Mutations in a nanobody modelled against a SAF domain protein

The target was a SAF domain protein from Alteromonadales.

Target sequence: MSEIILINNEDNVLICCSPLKKGQEISIDSVKYKLESDLDIGHKIARKALSKGDKVIKYGVSIGSMLSDTEIGQHVHLHNMKSDYISSHTRQSKVGEA

Starting nanobody, numbered sequentially along the chain: QVQLQESGGGLVQAGGSLRLSCKASGITISTYFMTWYRQAPGKERELVALIKPDGRTNTVDSVKGRFTISRDNVQNTVYLEMNNLKPEDTAVYYCNALLVSRVVSYWGQGTQVTVSS

Predicted structure:
């Protein structure tokens, strides 16, 4: 039974569906990797090498961008990615455009 | 063809309970990873609890001991029993069905849960 899952074929991250331990062997596209840290359920693992600036694709949509390079099998979280949610600037912009 | 329909959401006071249902059609849920996700305003959608085809379950630490996922394979329905609700549980809750071997997933439309203090 899988302990990591791919939710959408376009995703560049995998999701932990069980608690995983540092040093535990996982398989990504039939290649074995060892985890560098404990990971709780719901956390993301890089499905492929990711470069700074790459979009993080989860559920088939971009949820953020990488802040640094990351190798296959490494944890993807707030230490190396950012969310692309941006606060609205509506009041100032709309007044200036009228 | 495939439809997941969430129900059971609503407004509840802190400390209260709700039971969410996800009725599936067009698939047999016993062969899928069935997962509840939630999304609060301004946050990414996050996994809450899942039940695997073999019946094993996992829940995230933030709701462990308060939320329980279960399923009824005869009614083709997945449930999320939510107890001791807190304002931080306020979110739209989504049901997801994933067939891991083919990487095929389906989403419901979501049900709003609002927990007032």

All structures and effects on binding were predicted by computation, and none was measured.

Trial 1 introduced V103I into CDR3 of the starting design, which served as the parent, and was predicted to weaken binding. V103 had rested against target L6, N8 and N9, whereas the isoleucine variant could not be placed reliably on the target. Isoleucine is only one carbon larger, so the site may have had little spare room.

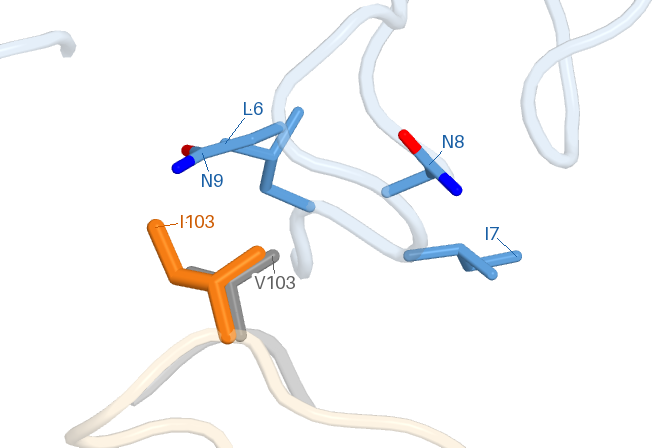
V103I beside target L6, I7, N8 and N9, with the old side chain in gray, the new one in orange and the target residues in blue. These views use one predicted model apiece and draw its polar contacts as dashes; some don't hold up in repeat predictions, and the text doesn't count them.

In trial 2, the CDR3 mutation S105I came out behind the parent in the prediction. The serine had formed a hydrogen bond with the backbone of target I7, and the variant had no well-defined binding position. Either the missing hydroxyl or the added bulk could have been responsible.

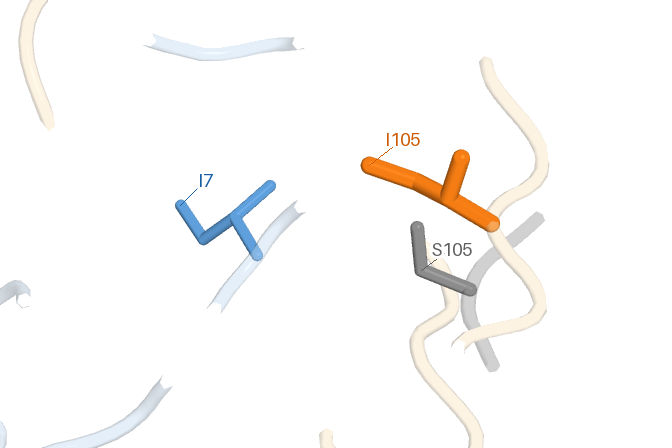
S105I shown with target I7.

Trial 3 made D54S in CDR2, which left predicted binding about the same, and the parent was kept. Neither residue made a steady contact with the target. The hydrogen bond from binder S105 to target I7 disappeared at no evident cost, suggesting that bulk had been the greater problem with S105I.

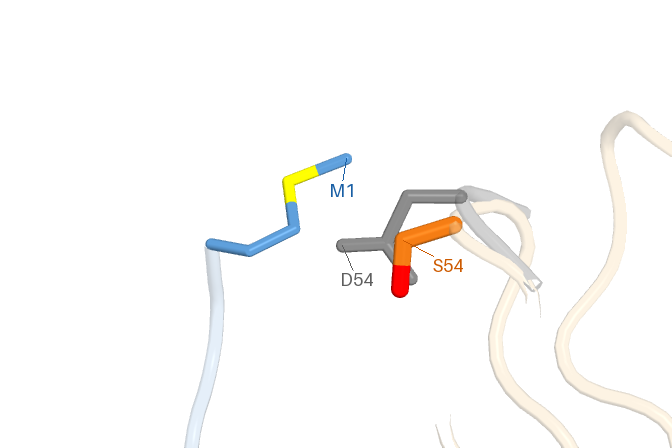
D54S shown with target M1.

L98F, in CDR3, was tested in trial 4 and was expected to reduce affinity sharply. L98 had lain against target I5 and I7, a natural match of aliphatic side chains. With phenylalanine the modelled complex became uncertain, perhaps because the broad, rigid ring did not fit against the two isoleucines.

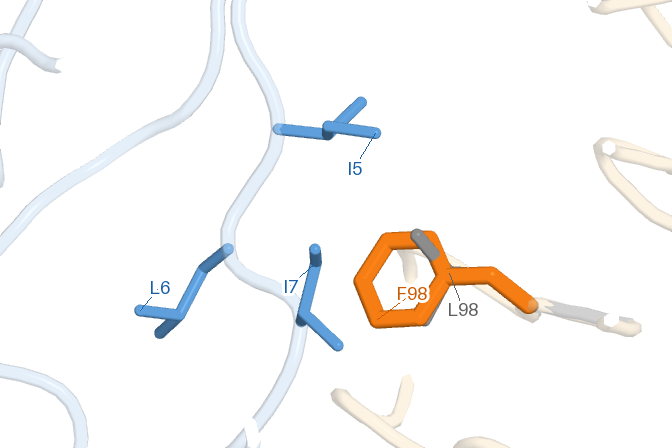
L98F overlaid on the parent's pose, with target I5, L6 and I7.

Trial 5 returned to binder position 103 with V103N, and the predicted effect was strongly negative. No dependable arrangement replaced the valine's contacts with target L6, N8 and N9. Although two of those neighbours were polar, the two mutations at this position together suggested a preference for a compact nonpolar side chain.

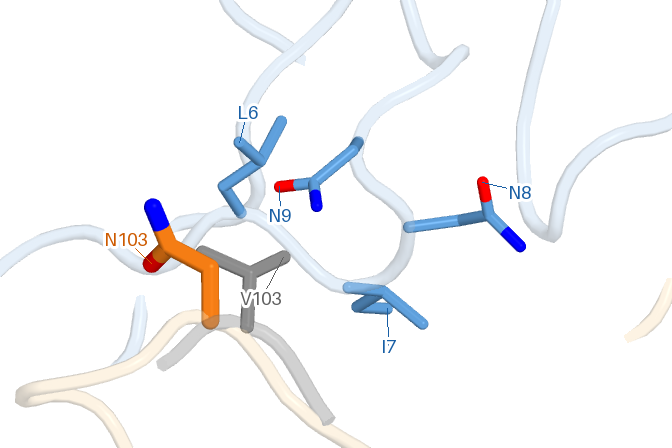
V103N with target L6, I7, N8 and N9.

In trial 6, the CDR2 mutation N58L underperformed the parent by a wide margin in silico. N58 had hydrogen-bonded to the backbone of target C17 and touched target I41. Leucine is similar in size but cannot make that bond, which may explain why the variant found no clear placement.

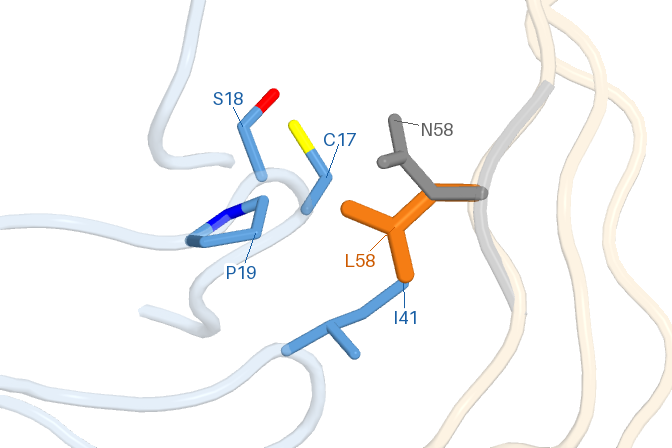
N58L superimposed on the parent's pose, with target C17, S18, P19 and I41.

Trial 7 tried N58V at the same position and was predicted to weaken binding. The variant's orientation on the target was uncertain. Valine might suit the nonpolar target I41, but like leucine it offered no hydrogen-bonding group to the backbone of target C17.

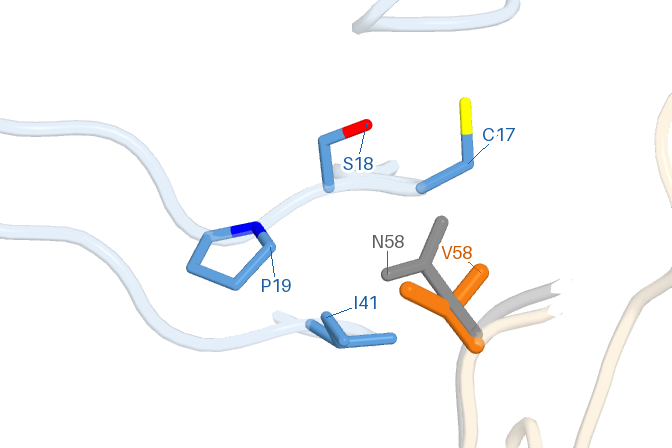
N58V near target C17, S18, P19 and I41.

F33K, the CDR1 mutation of trial 8, came out far behind in the prediction. The phenylalanine had covered target I5 and C17, and no reliable complex was obtained with lysine. A flexible, charged side chain was probably a poor substitute for a ring on this hydrophobic surface.

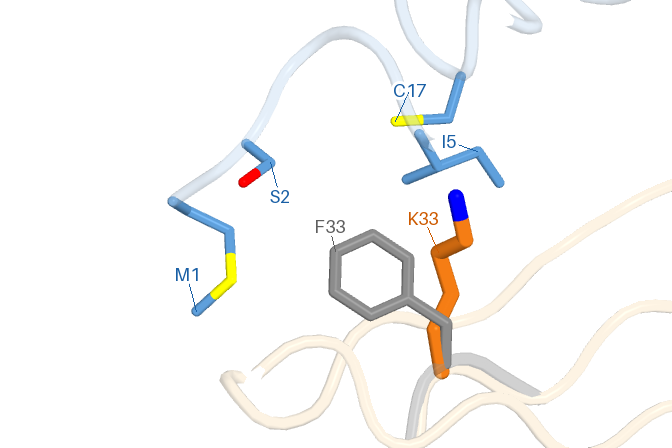
F33K laid over the parent's pose, with target M1, S2, I5 and C17.

Trial 9 placed L50F in CDR2, with a large negative predicted effect. L50 had sat against target C17 and I41, while the variant's contacts could not be assigned with confidence. Since both side chains are hydrophobic, the size or shape of the ring was the likelier difficulty.

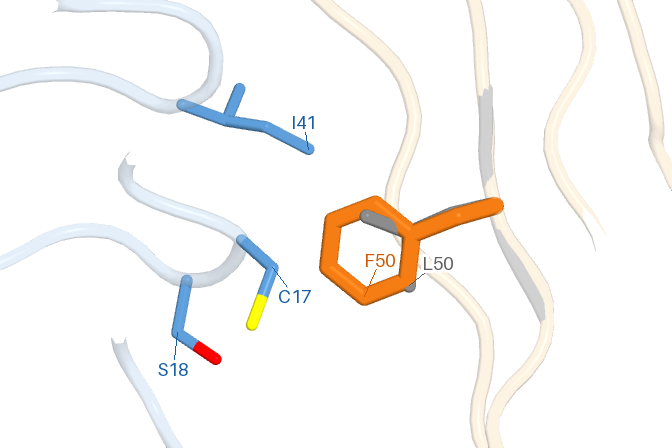
L50F overlaid on the parent's pose, with target C17, S18 and I41.

In trial 10, L98N in CDR3 was expected to reduce affinity. It put a polar amide where leucine had met target I5 and I7, and the binding geometry was left unresolved. The penalty was smaller than for L98F, suggesting that this site favored a nonpolar residue but was even more sensitive to excess bulk.

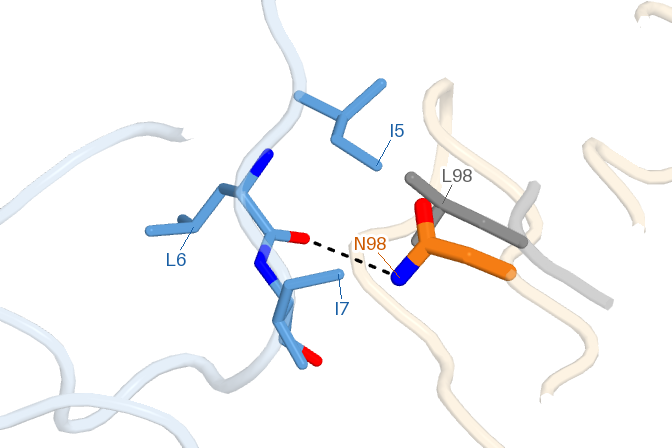
L98N beside target I5, L6 and I7.

Trial 11 made L50I in CDR2, which greatly outperformed the parent in silico. Leucine had touched both target C17 and I41, whereas isoleucine kept only C17, and the salt bridge between binder E44 and target K44 was lost. These contacts did not explain the gain, although branching closer to the backbone may have given a better fit. L50I was carried forward in the new parent.

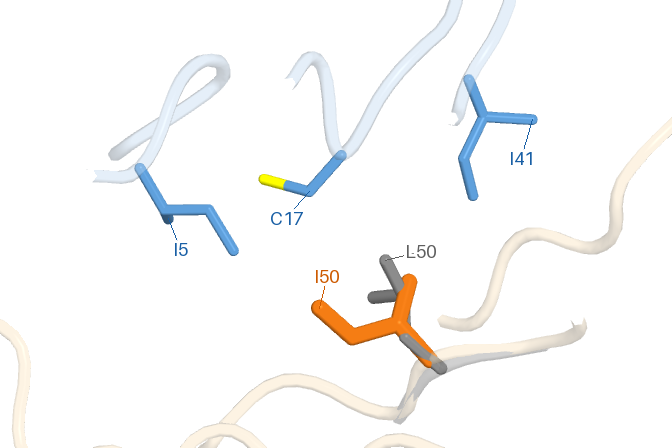
L50I with target I5, C17 and I41.

Trial 12 repeated N58V on the L50I parent, and it came out far behind in the prediction. Here N58 no longer lay against target I41 but still bonded to the backbone of target C17. The valine variant again lacked a trustworthy placement, pointing to the hydrogen bond as the asparagine's likely contribution.

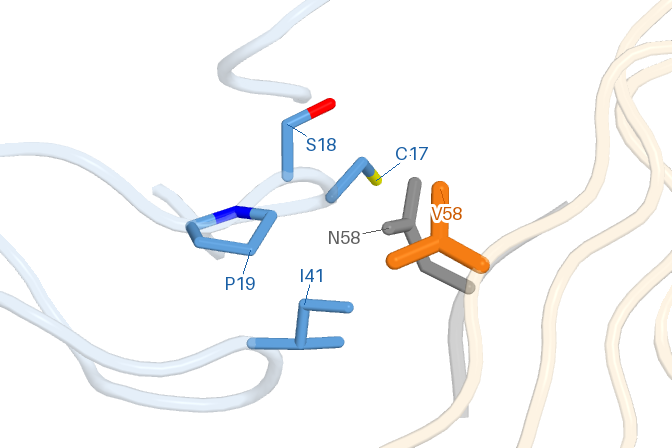
N58V in the L50I background, with target C17, S18, P19 and I41.

In trial 13, the CDR1 mutation F33W was predicted to weaken binding substantially. F33 touched only target I5 in this parent, and tryptophan reached both I5 and C17. Elsewhere, binder E44 regained its salt bridge with target K44 and lost contact with target Y85. The contacts gave no clear reason for the decline, though the larger ring may have shifted how the nanobody sat.

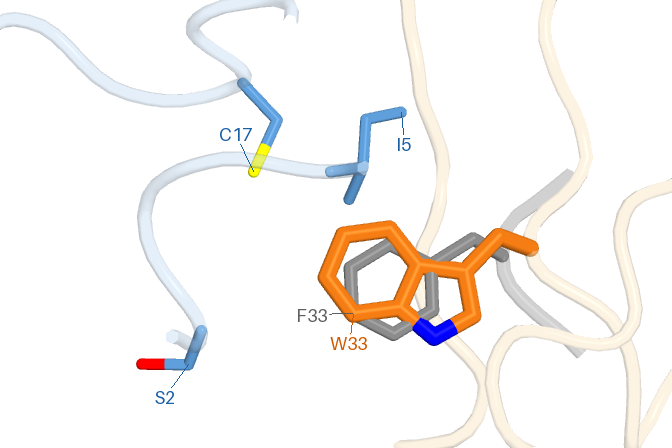
F33W beside target S2, I5 and C17.

For N58T, made in CDR2 in trial 14, the predicted effect was strongly negative. The asparagine's bond to the backbone of target C17 gave way to an ill-defined complex. Threonine can form hydrogen bonds but is shorter and branched, so the position appeared to need the reach and geometry of the amide as well as its polarity.

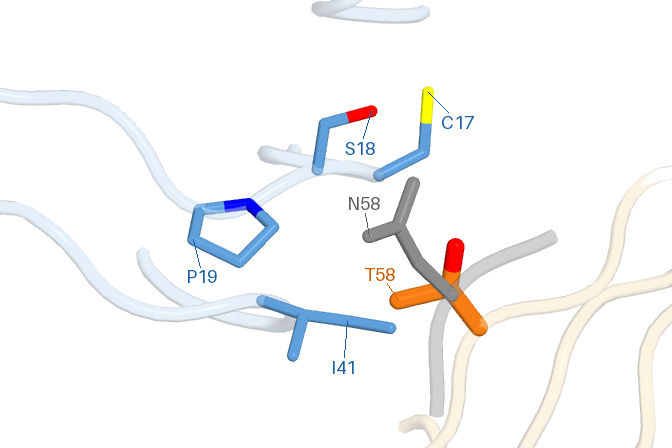
N58T near target C17, S18, P19 and I41.

Trial 15 introduced S105M into CDR3 and underperformed the parent markedly in silico. The serine had only grazed target I7 in this background, while methionine lay against both target I7 and Y59. Binder L47 also gained contact with target G42, and binder D61 gained a backbone hydrogen bond with target D40. These additions did not account for the loss, but the result agreed with S105I in suggesting that a larger hydrophobic residue was poorly accommodated.

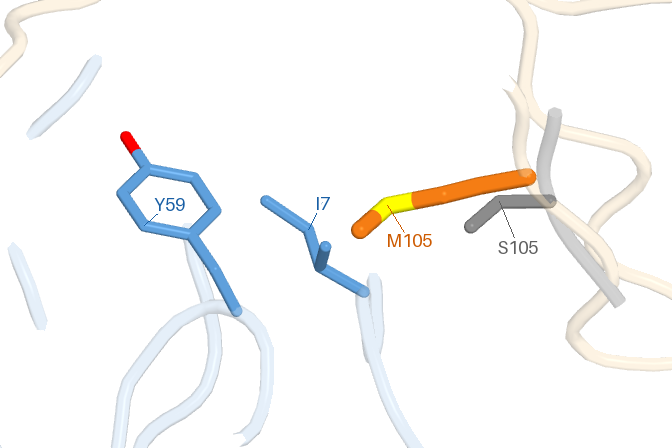
S105M with target I7 and Y59.

In trial 16, F33Y in CDR1 was expected to enhance affinity. Tyrosine preserved the phenylalanine's contact with target I5, added one with target M1 and formed a hydrogen bond to the backbone of target S2. Its hydroxyl plausibly engaged the start of the target chain while retaining the ring that lysine lacked and avoiding the width of tryptophan. The mutation was kept.

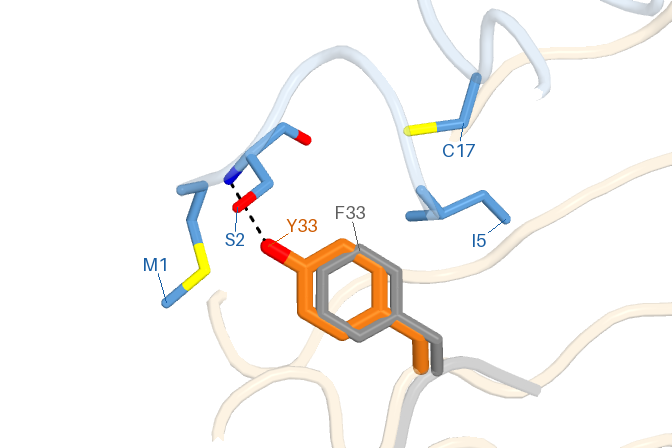
F33Y beside target M1, S2, I5 and C17.

The best design overall combined F33Y and L50I. It came out far ahead of the starting nanobody in the prediction, and its interface was modelled with confidence.

Final nanobody: QVQLQESGGGLVQAGGSLRLSCKASGITISTYYMTWYRQAPGKERELVAIIKPDGRTNTVDSVKGRFTISRDNVQNTVYLEMNNLKPEDTAVYYCNALLVSRVVSYWGQGTQVTVSS

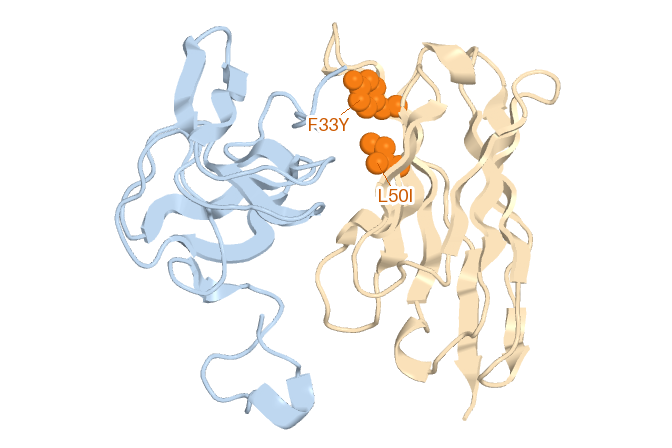
The whole final complex, with the target in pale blue, the binder in pale orange and the side chains changed by F33Y and L50I as orange spheres.

Taken together, the predictions favored closely fitted side chains over the hydrophobic surface formed by target I5, I7 and C17. On the binder, this meant tyrosine at position 33 to cover target I5 and bond to the backbone of S2, isoleucine at 50 against target C17, leucine at 98 against target I5 and I7, and a compact valine at 103 beside target L6, N8 and N9. Asparagine at 58, bonded to the backbone of target C17, was preferred to every replacement tried. A small serine was favored at 105, even without a steady contact in the final complex.

The framework also carried part of the modelled interface, with binder Y37, R45 and W107 around target Y59, binder L47 and V60 on target I41, and binder E44 in a salt bridge with target K58. In CDR2, K52 hydrogen-bonded to target S18 and the backbone of target S2. These binder positions were never varied, nor was D61, which remained near the like-charged target D40, so their preferences were untested.

The predictions disfavored phenylalanine at binder positions 50 and 98, tryptophan or lysine at 33, asparagine in place of the nonpolar residues at 98 and 103, and added bulk at 103 or 105. Extra contacts alone did not ensure stronger predicted binding, and both gains came from small changes that preserved the character of the original side chain.